The binder covers a patch of a bacterial cytosol aminopeptidase domain-containing protein where a strand runs beside helices, a surface of hydrophobic side chains and scattered charges.

Target sequence: MGKLKPDVHVTGIVPTAENLPDANAQRPGDIFYAKNGKSIMVDNTDAEGRLILTDGLHLAGQEKATHILDIATLTGACVRALGLSVAGIMGNAPKLVQAVIRSGQNQGELFWELPLPEEYKDLLKTPYADLNNIGGPVAGALTAGLFLQEFVPERTPWVHLDIAGPFIREKEWKYYEAGAIGFGLKTLVDLAERFNEYQLMETLIARSLS

Starting binder, a 64-residue minibinder: GGLVRLTKKDGKLYLKFIYPAKDEKEAERGLREDKALAKELVKITKEMNPDKEVVVEFKEKKAN

Predicted structure:
């Protein structure tokens, strides 16, 4: 019975274009040190969005988030794969992934699941740091997700929402104040409002027993 | 990039924004960005349910 209600909440990480800290000052090959202590070789300074997210993911762990959703305009690869009407979703928790997809469908925000293949982690390896911020010329949406996964707090359900395509479409239609991300927000509110209806409690309980 | 925690409690939606800051300039930017996002989240919540009460809170987290 769902009468025992642990403190359950949805934690979103929503970067903006004005959220460009020292990443724009980085030179290719520089080493960036994330707040969780990992070193990152920066091979592409245009991929700074994922660097910004590493500290957001760390902060989510410090705040003891039970579920994490990061929403970002992250890769051109996602735009090429899914176009301007469908966002990519990846994550470490299948029930959370499906809950987001269903919530998005209810809100008219379409997400299509992309994999996080374990073997592609090798593309992020470098002898100069714990991680490279890019994984080469192919599968960029997937290697970006794999990069972020390394910063997700242990045993915490997480999904990554790459909204690069829908963000382009929304800007063309002029709906948002400067610096705001619109796509994904209805889904985020819906998940918070109907959290138990998406059966996330069973997923949370199973993962918290580890 | 800060955080927003969304919690449904007692029929209300609580939005807790937590932004990290190394210095005053970063804190000002973080708060500005979170206020913009809060405005959008409140607007969206009211469009989905006009009678919904939304409580907004901002918290600076000292980073270092």
């Amino acid at each position: 019975m769902g009468k025992l209600k642990p403190d359950v909440h949805v934690t979103g990480i929503v970067p903006t274009a004005e959220n460009l800290p020292d990443a724009n000052a980085q030179r290719p090959g520089d080493i960036f040190y994330a707040k969780n202590g990992k070193s990152i070789m920066v091979d592409n300074t245009d991929a700074e969005g994922r660097l910004i997210l590493t500290d957001g993911l760390h902060l989510a762990g410090q705040e003891k988030a039970t579920h994490i959703l990061d929403i970002a305009t992250l890769t051109g690869a996602c735009v090429r794969a899914l176009g301007l009407s469908v966002a990519g979703i990846m994550g470490n928790a299948p029930k959370l992934v499906q809950a987001v997809i269903r919530s998005g469908q209810n809100q008219g925000e379409l997400f299509w699941e992309l994999p996080l293949p374990e073997e592609y982690k090798d593309l992020l390896k470098t002898p100069y740091a714990d991680l490279n911020n890019i994984g080469g010329p192919v599968a960029g949406a997937l290697t970006a997700g794999l990069f972020l996964q390394e910063f997700v707090p242990e045993r915490t359900p997480w999904v990554h929402l790459d909204i690069a395509g829908p963000f382009i479409r929304e800007k063309e239609w002029k709906y948002y104040e400067a610096g705001a991300i619109g796509f994904g927000l209805k889904t985020l509110v819906d998940l918070a409002e109907r959290f138990n209806e998406y059966q996330l409690m069973e997923t949370l309980i199973a993962r918290s027993l580890s | 990039g800060g955080l927003v925690r969304l919690t449904k409690k007692d029929g209300k939606l609580y939005l807790k924004f937590i932004y990290p800051a190394k210095d005053e300039k970063e804190a000002e930017r973080g708060l500005r960005e979170d206020k913009a996002l809060a405005k959008e989240l409140v607007k969206i919540t009211k469009e989905m349910n006009p009678d919904k009460e939304v409580v907004v809170e901002f918290k600076e987290k000292k980073a270092n």

Structures and outcomes are all computed from modelled interfaces, not measured. Each variant is compared with the parent, the best design so far. Mutations are always in the binder.

Binder R29, in the helix, grazes target E18. Does R29→Q make this a better binder?

Prediction: No, it is about the same. Q29 finds no lasting partner, suggesting the arginine's contact is worth little. The parent stays.

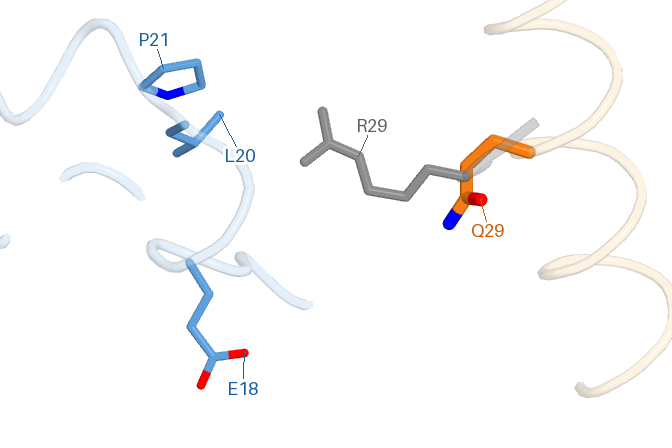
R29→Q near target E18, L20 and P21, with the old side chain gray, the new one orange and target residues blue. The close-ups each come from a single predicted structure, whose polar contacts are dashed; the description keeps to bonds found in a majority of the models.

Binder L13, in the second strand, lightly brushes target V189, A192 and E193. Is L13→E likely to make the binder stickier?

Prediction: No, likely far less sticky. The model cannot place the variant reliably. A negative charge may be unwelcome between hydrophobic groups and the acidic target E193. The parent stays.

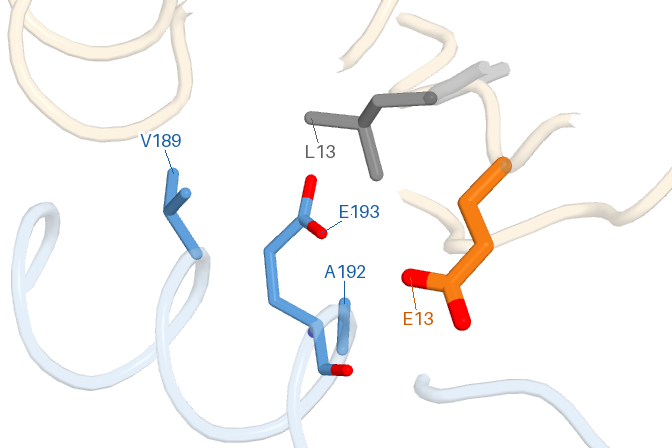
L13→E, laid onto the parent's pose, near target V189, A192 and E193.

Binder R5, in the first strand, rests against target H9 and hydrogen-bonds to it and to the target E63 backbone. Binder I18, in the second, touches that E63. Is R5→Y with I18→L a gain-of-affinity pair?

Prediction: No, it greatly reduces affinity. No dependable pose emerges. Losing arginine's hydrogen bonds is a plausible cause, but the mutations cannot be separated. The parent stays.

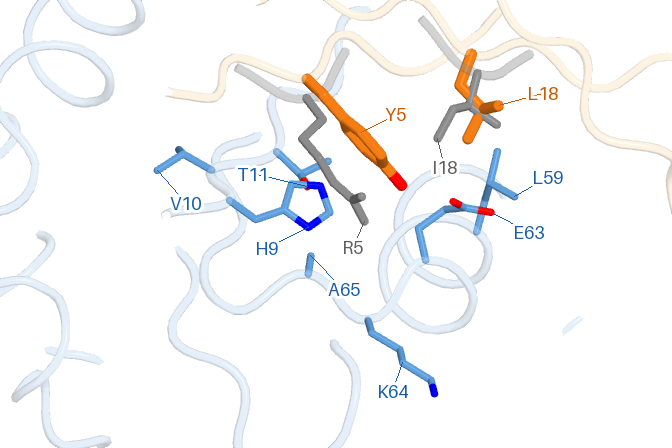
R5→Y and I18→L with target H9, V10, T11, L59 and E63.

Binder L3, in the first strand, nestles against target T11, L59, A60 and E63, while binder E33, in the helix, has no regular partner. In which direction do L3→V and E33→R shift affinity?

Prediction: Neither; it is likely about unchanged. V3 meets target G56 and L59, and R33 reaches target T16 and E18. Valine may preserve enough hydrophobic contact, or the mutations may offset each other. The parent stays.

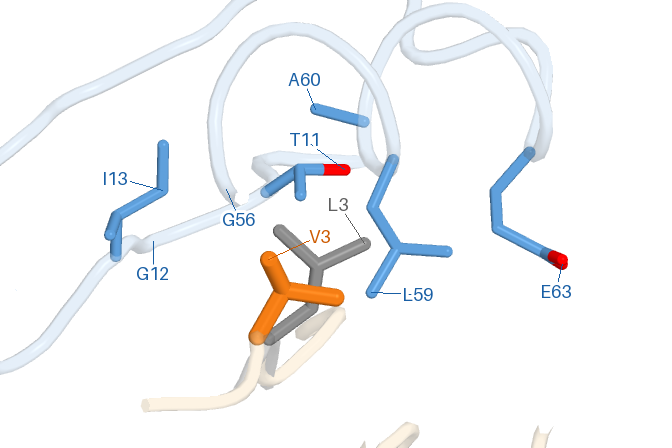
L3→V among target T11, G56, L59, A60 and E63.

Binder K39, in the helix, forms a salt bridge with target E177. True or false: with K39→Y, the binder no longer binds as well as the parent.

Prediction: True, it binds less well. Uncharged Y39 holds no target contact, so the lost bridge probably matters. The parent stays.

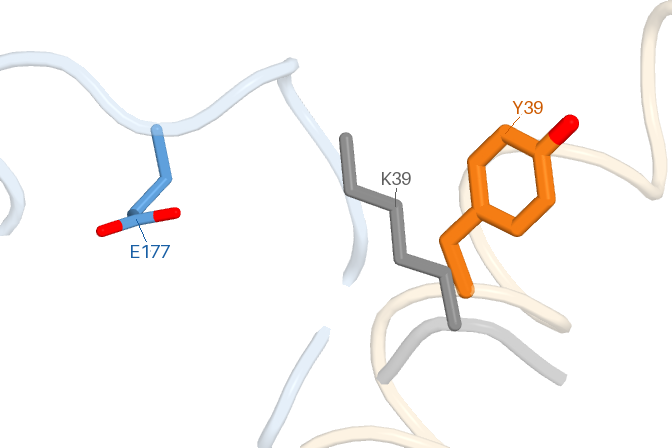
K39→Y near target E177.

Binder L3 lies against target T11, L59, A60 and E63, and binder R5 bonds to target H9 and E63. Do L3→M and R5→K make a better binder?

Prediction: No, a much worse one. M3 retains only target T11, K5 merely skims target H9, V10 and T11, and binder P20 leaves target L59. Shape may matter here beyond hydrophobicity and charge, though either mutation could be responsible. The parent stays.

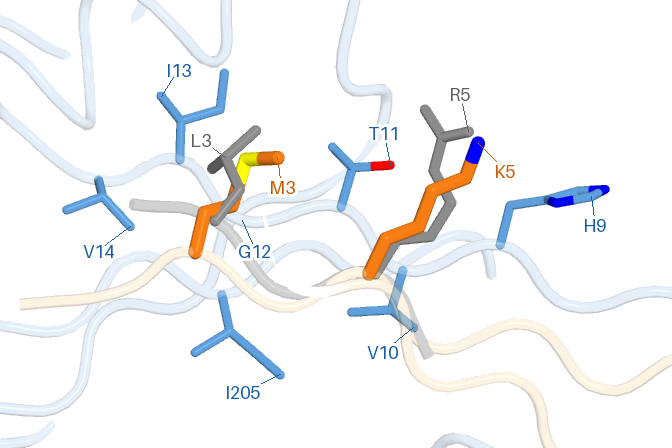
L3→M and R5→K along target H9 through V14.

Binder L13 sits at the fringe of target V189, A192 and E193. Is L13→Y likely to make the binder stickier?

Prediction: No, likely less sticky. Y13 leans on target E193 and hydrogen-bonds to it, while binder K52 loses its close fit there. Together with the glutamate variant, this suggests the position prefers a nonpolar, leucine-sized side chain. The parent stays.

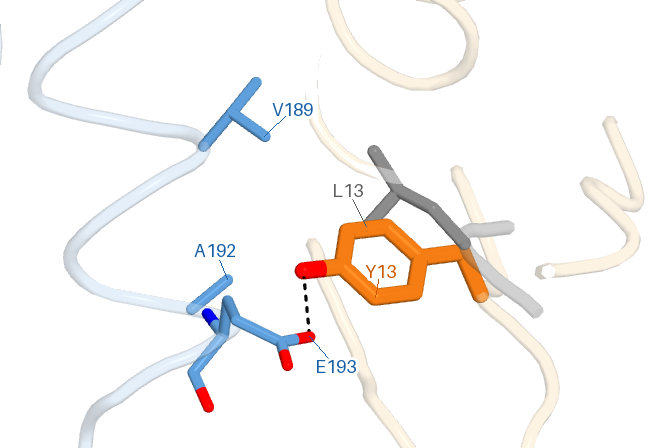
L13→Y beside target V189, A192 and E193.

Binder L3 covers target T11, L59, A60 and E63. Is L3→S a gain-of-affinity mutation?

Prediction: No, it sharply reduces affinity. S3 touches only target I13, and a new backbone hydrogen bond from binder G2 to target V14 does not compensate. Small, polar serine probably cannot fill the hydrophobic site. The parent stays.

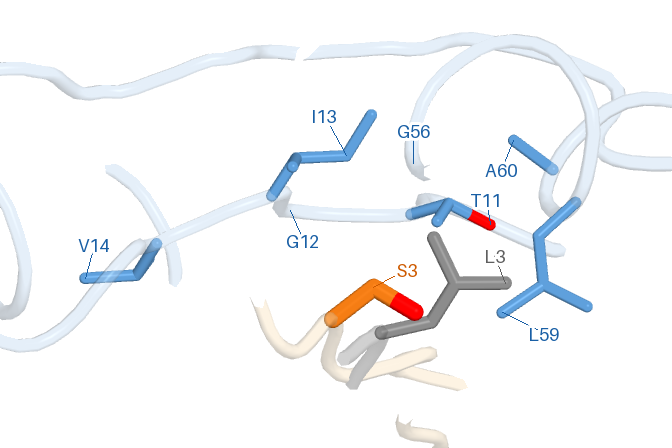
L3→S among target T11, I13, G56, L59 and A60.

Binder K39 pairs with target E177. In which direction does K39→R shift affinity?

Prediction: Downward; affinity likely drops. R39 keeps the charge but, like tyrosine, fails to form the bridge. Lysine's geometry may suit this position better. The parent stays.

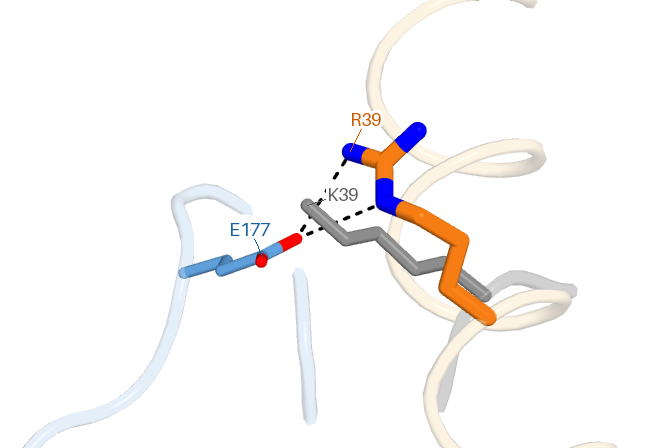
K39→R near target E177.

Binder R32, in the helix, makes no persistent target contact. True or false: with R32→W, the binder no longer binds as well as the parent.

Prediction: True, it binds less well. W32 finds no partner either, and binder L3 slips off target E63. The contacts offer no clear explanation. The parent stays.

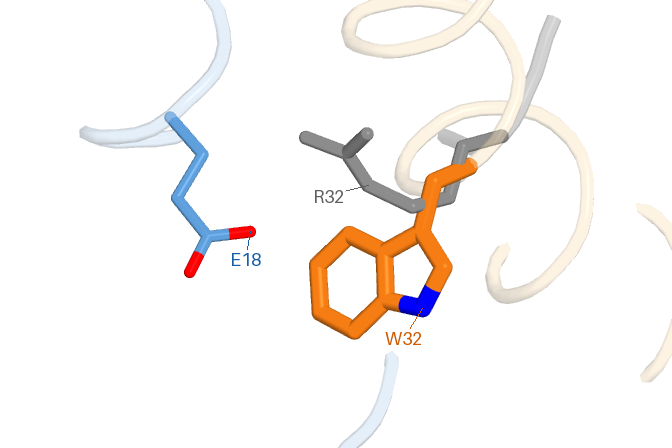
R32→W near target E18.

Binder L15, in the second strand, has no regular contact with the target. Does L15→Q make a better binder?

Prediction: No, a far worse one. Q15 also stays clear of the target, and binder P20 loses target L59. The leucine may support the binder's own core, which polar glutamine would unsettle. The parent stays.

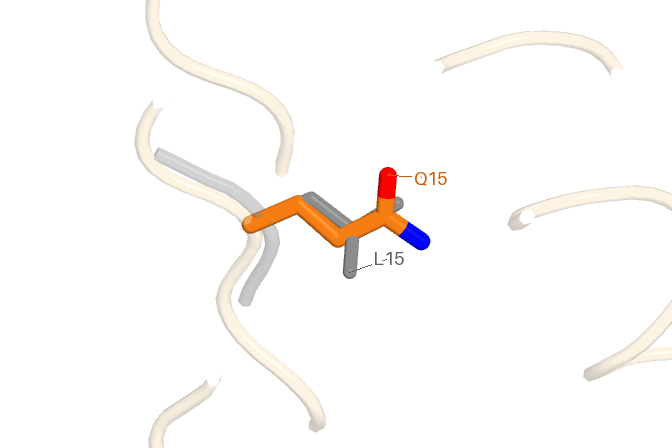
L15→Q, with no target residue close enough to draw.

Binder K52, in a loop, lies against target E193 and forms a salt bridge with it. Is K52→T likely to make the binder stickier?

Prediction: Yes, likely stickier. T52 and binder N49 both hydrogen-bond to target E193, while binder K8 trades a backbone hydrogen bond for a salt bridge with it. The shorter threonine may make room for this arrangement, although the K8 bridge also appears in some losing variants. This becomes the parent.

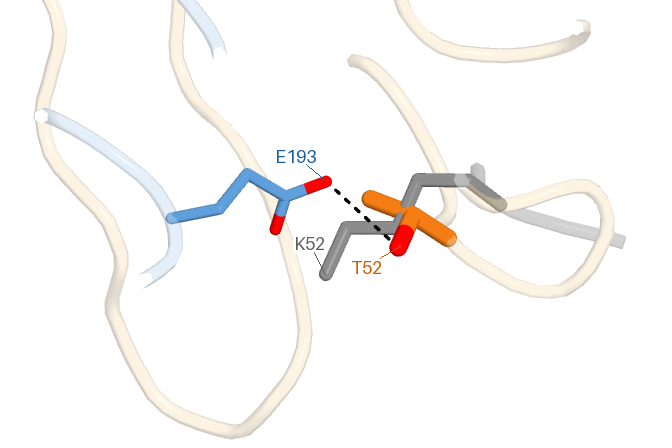
K52→T beside target E193.

Binder G1 makes a backbone hydrogen bond to target N19, and binder T45, in the helix, presses against target V189. Is G1→M with T45→A a gain-of-affinity pair?

Prediction: Yes, affinity improves. M1 settles against target I13, P15, I52 and L53. A45 only grazes target V189, which binder L6 now reaches, and binder N49 and T52 lose their bonds to target E193. Added hydrophobic burial is a plausible reason, but neither mutation is tested alone. Both pass into the new parent.

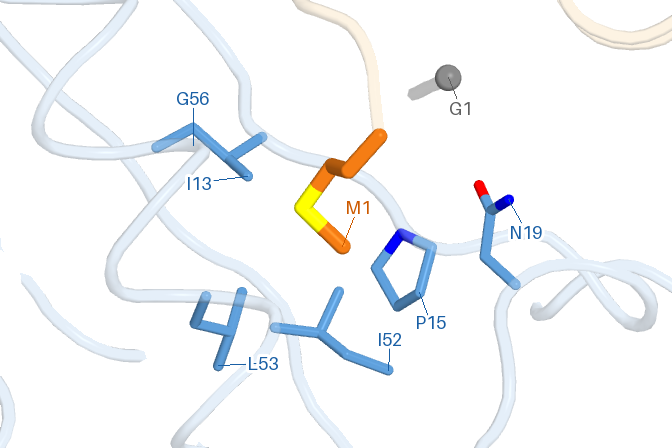
G1→M with target I13, P15, N19, I52 and L53.

Binder L6, in the first strand, pairs its backbone with target V10 and fits against target L188, V189 and A192. Binder D10, in a loop, has no stable partner. In which direction do L6→H and D10→Y shift affinity?

Prediction: Steeply downward. The binder adopts a different pose, with H6 and Y10 just brushing target G2 and K5, respectively. Polar histidine probably suits the hydrophobic patch poorly, though Y10 may share the blame. The parent stays.

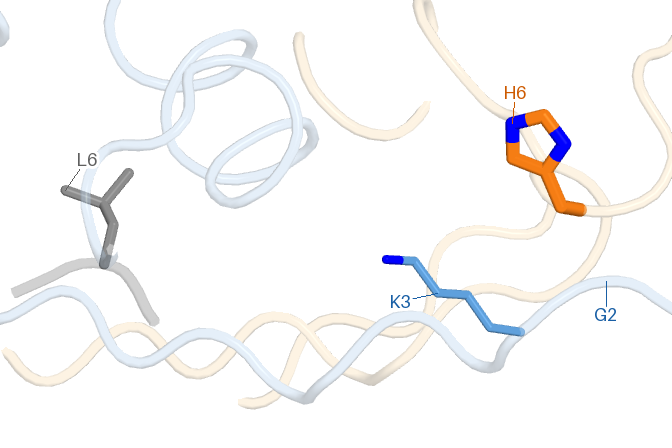
L6→H near target G2 and K3, with the parent laid onto the new pose.

Binder E33 now hydrogen-bonds to target N19 and rests against the like-charged target E18. True or false: with E33→H, the binder no longer binds as well as the parent.

Prediction: False; it binds about as well. H33 touches target T16, while binder M1 leaves target I13, P15 and I52 and meets target D55. Relieved repulsion may balance the lost contacts. The parent stays.

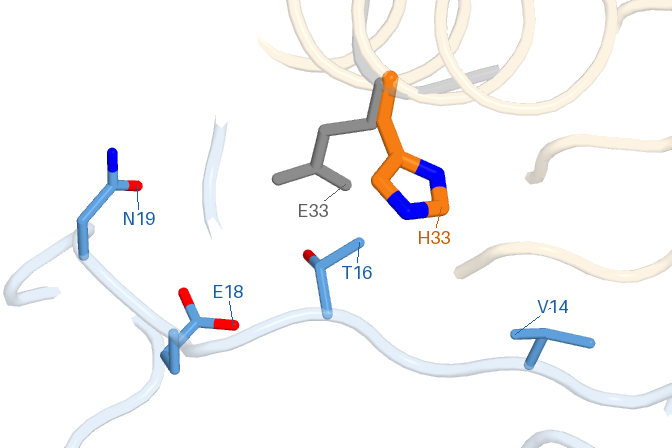
E33→H near target V14, T16, E18 and N19.

Binder K8, in the first strand, forms a salt bridge with target E193, as binder K59, in the third, does with target E63. Do K8→R and K59→N make a better binder?

Prediction: No, a worse one. R8 keeps its bridge, but N59 has no partner and binder K61 leaves target L59. The missing bridge is the likelier cause, though it is not isolated. The parent stays.

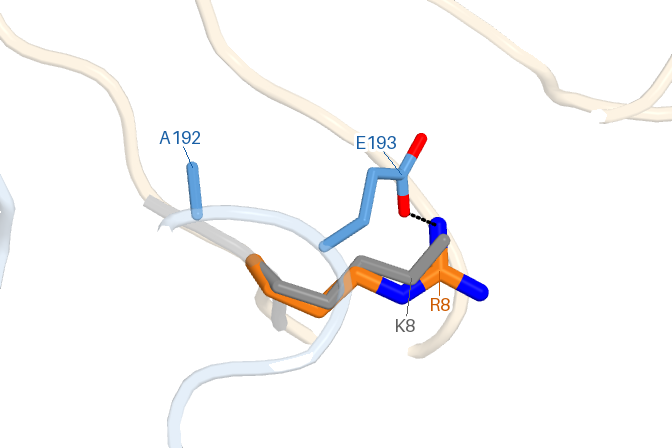
K8→R beside target A192 and E193.

The best design by prediction carries G1→M, T45→A and K52→T: MGLVRLTKKDGKLYLKFIYPAKDEKEAERGLREDKALAKELVKIAKEMNPDTEVVVEFKEKKAN

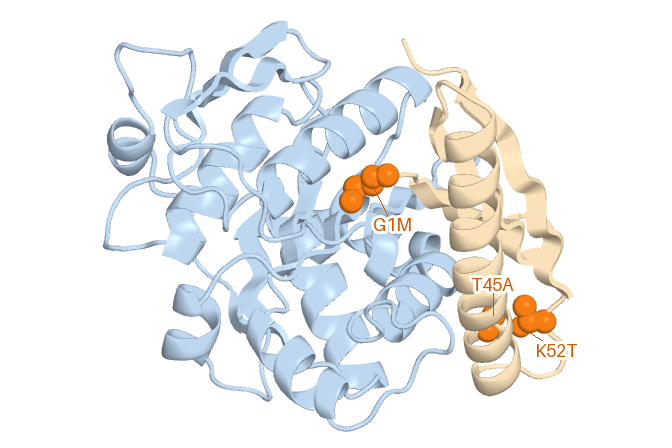
The final complex, target pale blue and binder pale orange, with side chains that differ from the start as orange spheres.

The predictions favor a binder whose first strand pairs with the target's, binder V4 with target G12 and binder L6 with target V10. That strand needs hydrophobic anchors: leucine, or possibly valine, at position 3 against target L59, and leucine at 6 against target L188, V189 and A192. Methionine at 1 may add burial near target I13 and I52. Binder L37, L41, I44 and M48, untested here, cover the target helix around L185 and V189.

Around these anchors, the models favor binder R5 for hydrogen bonds to target H9 and E63, K59 and K61 facing target E63, a positive residue at 8 facing target E193, and threonine over lysine at 52. Binder positions 29 and 33 appear tolerant. The predictions discourage polar replacements for binder L3, L6, L13 and L15, tryptophan at 32, and tyrosine or arginine for K39, even though its bridge is absent from the final model.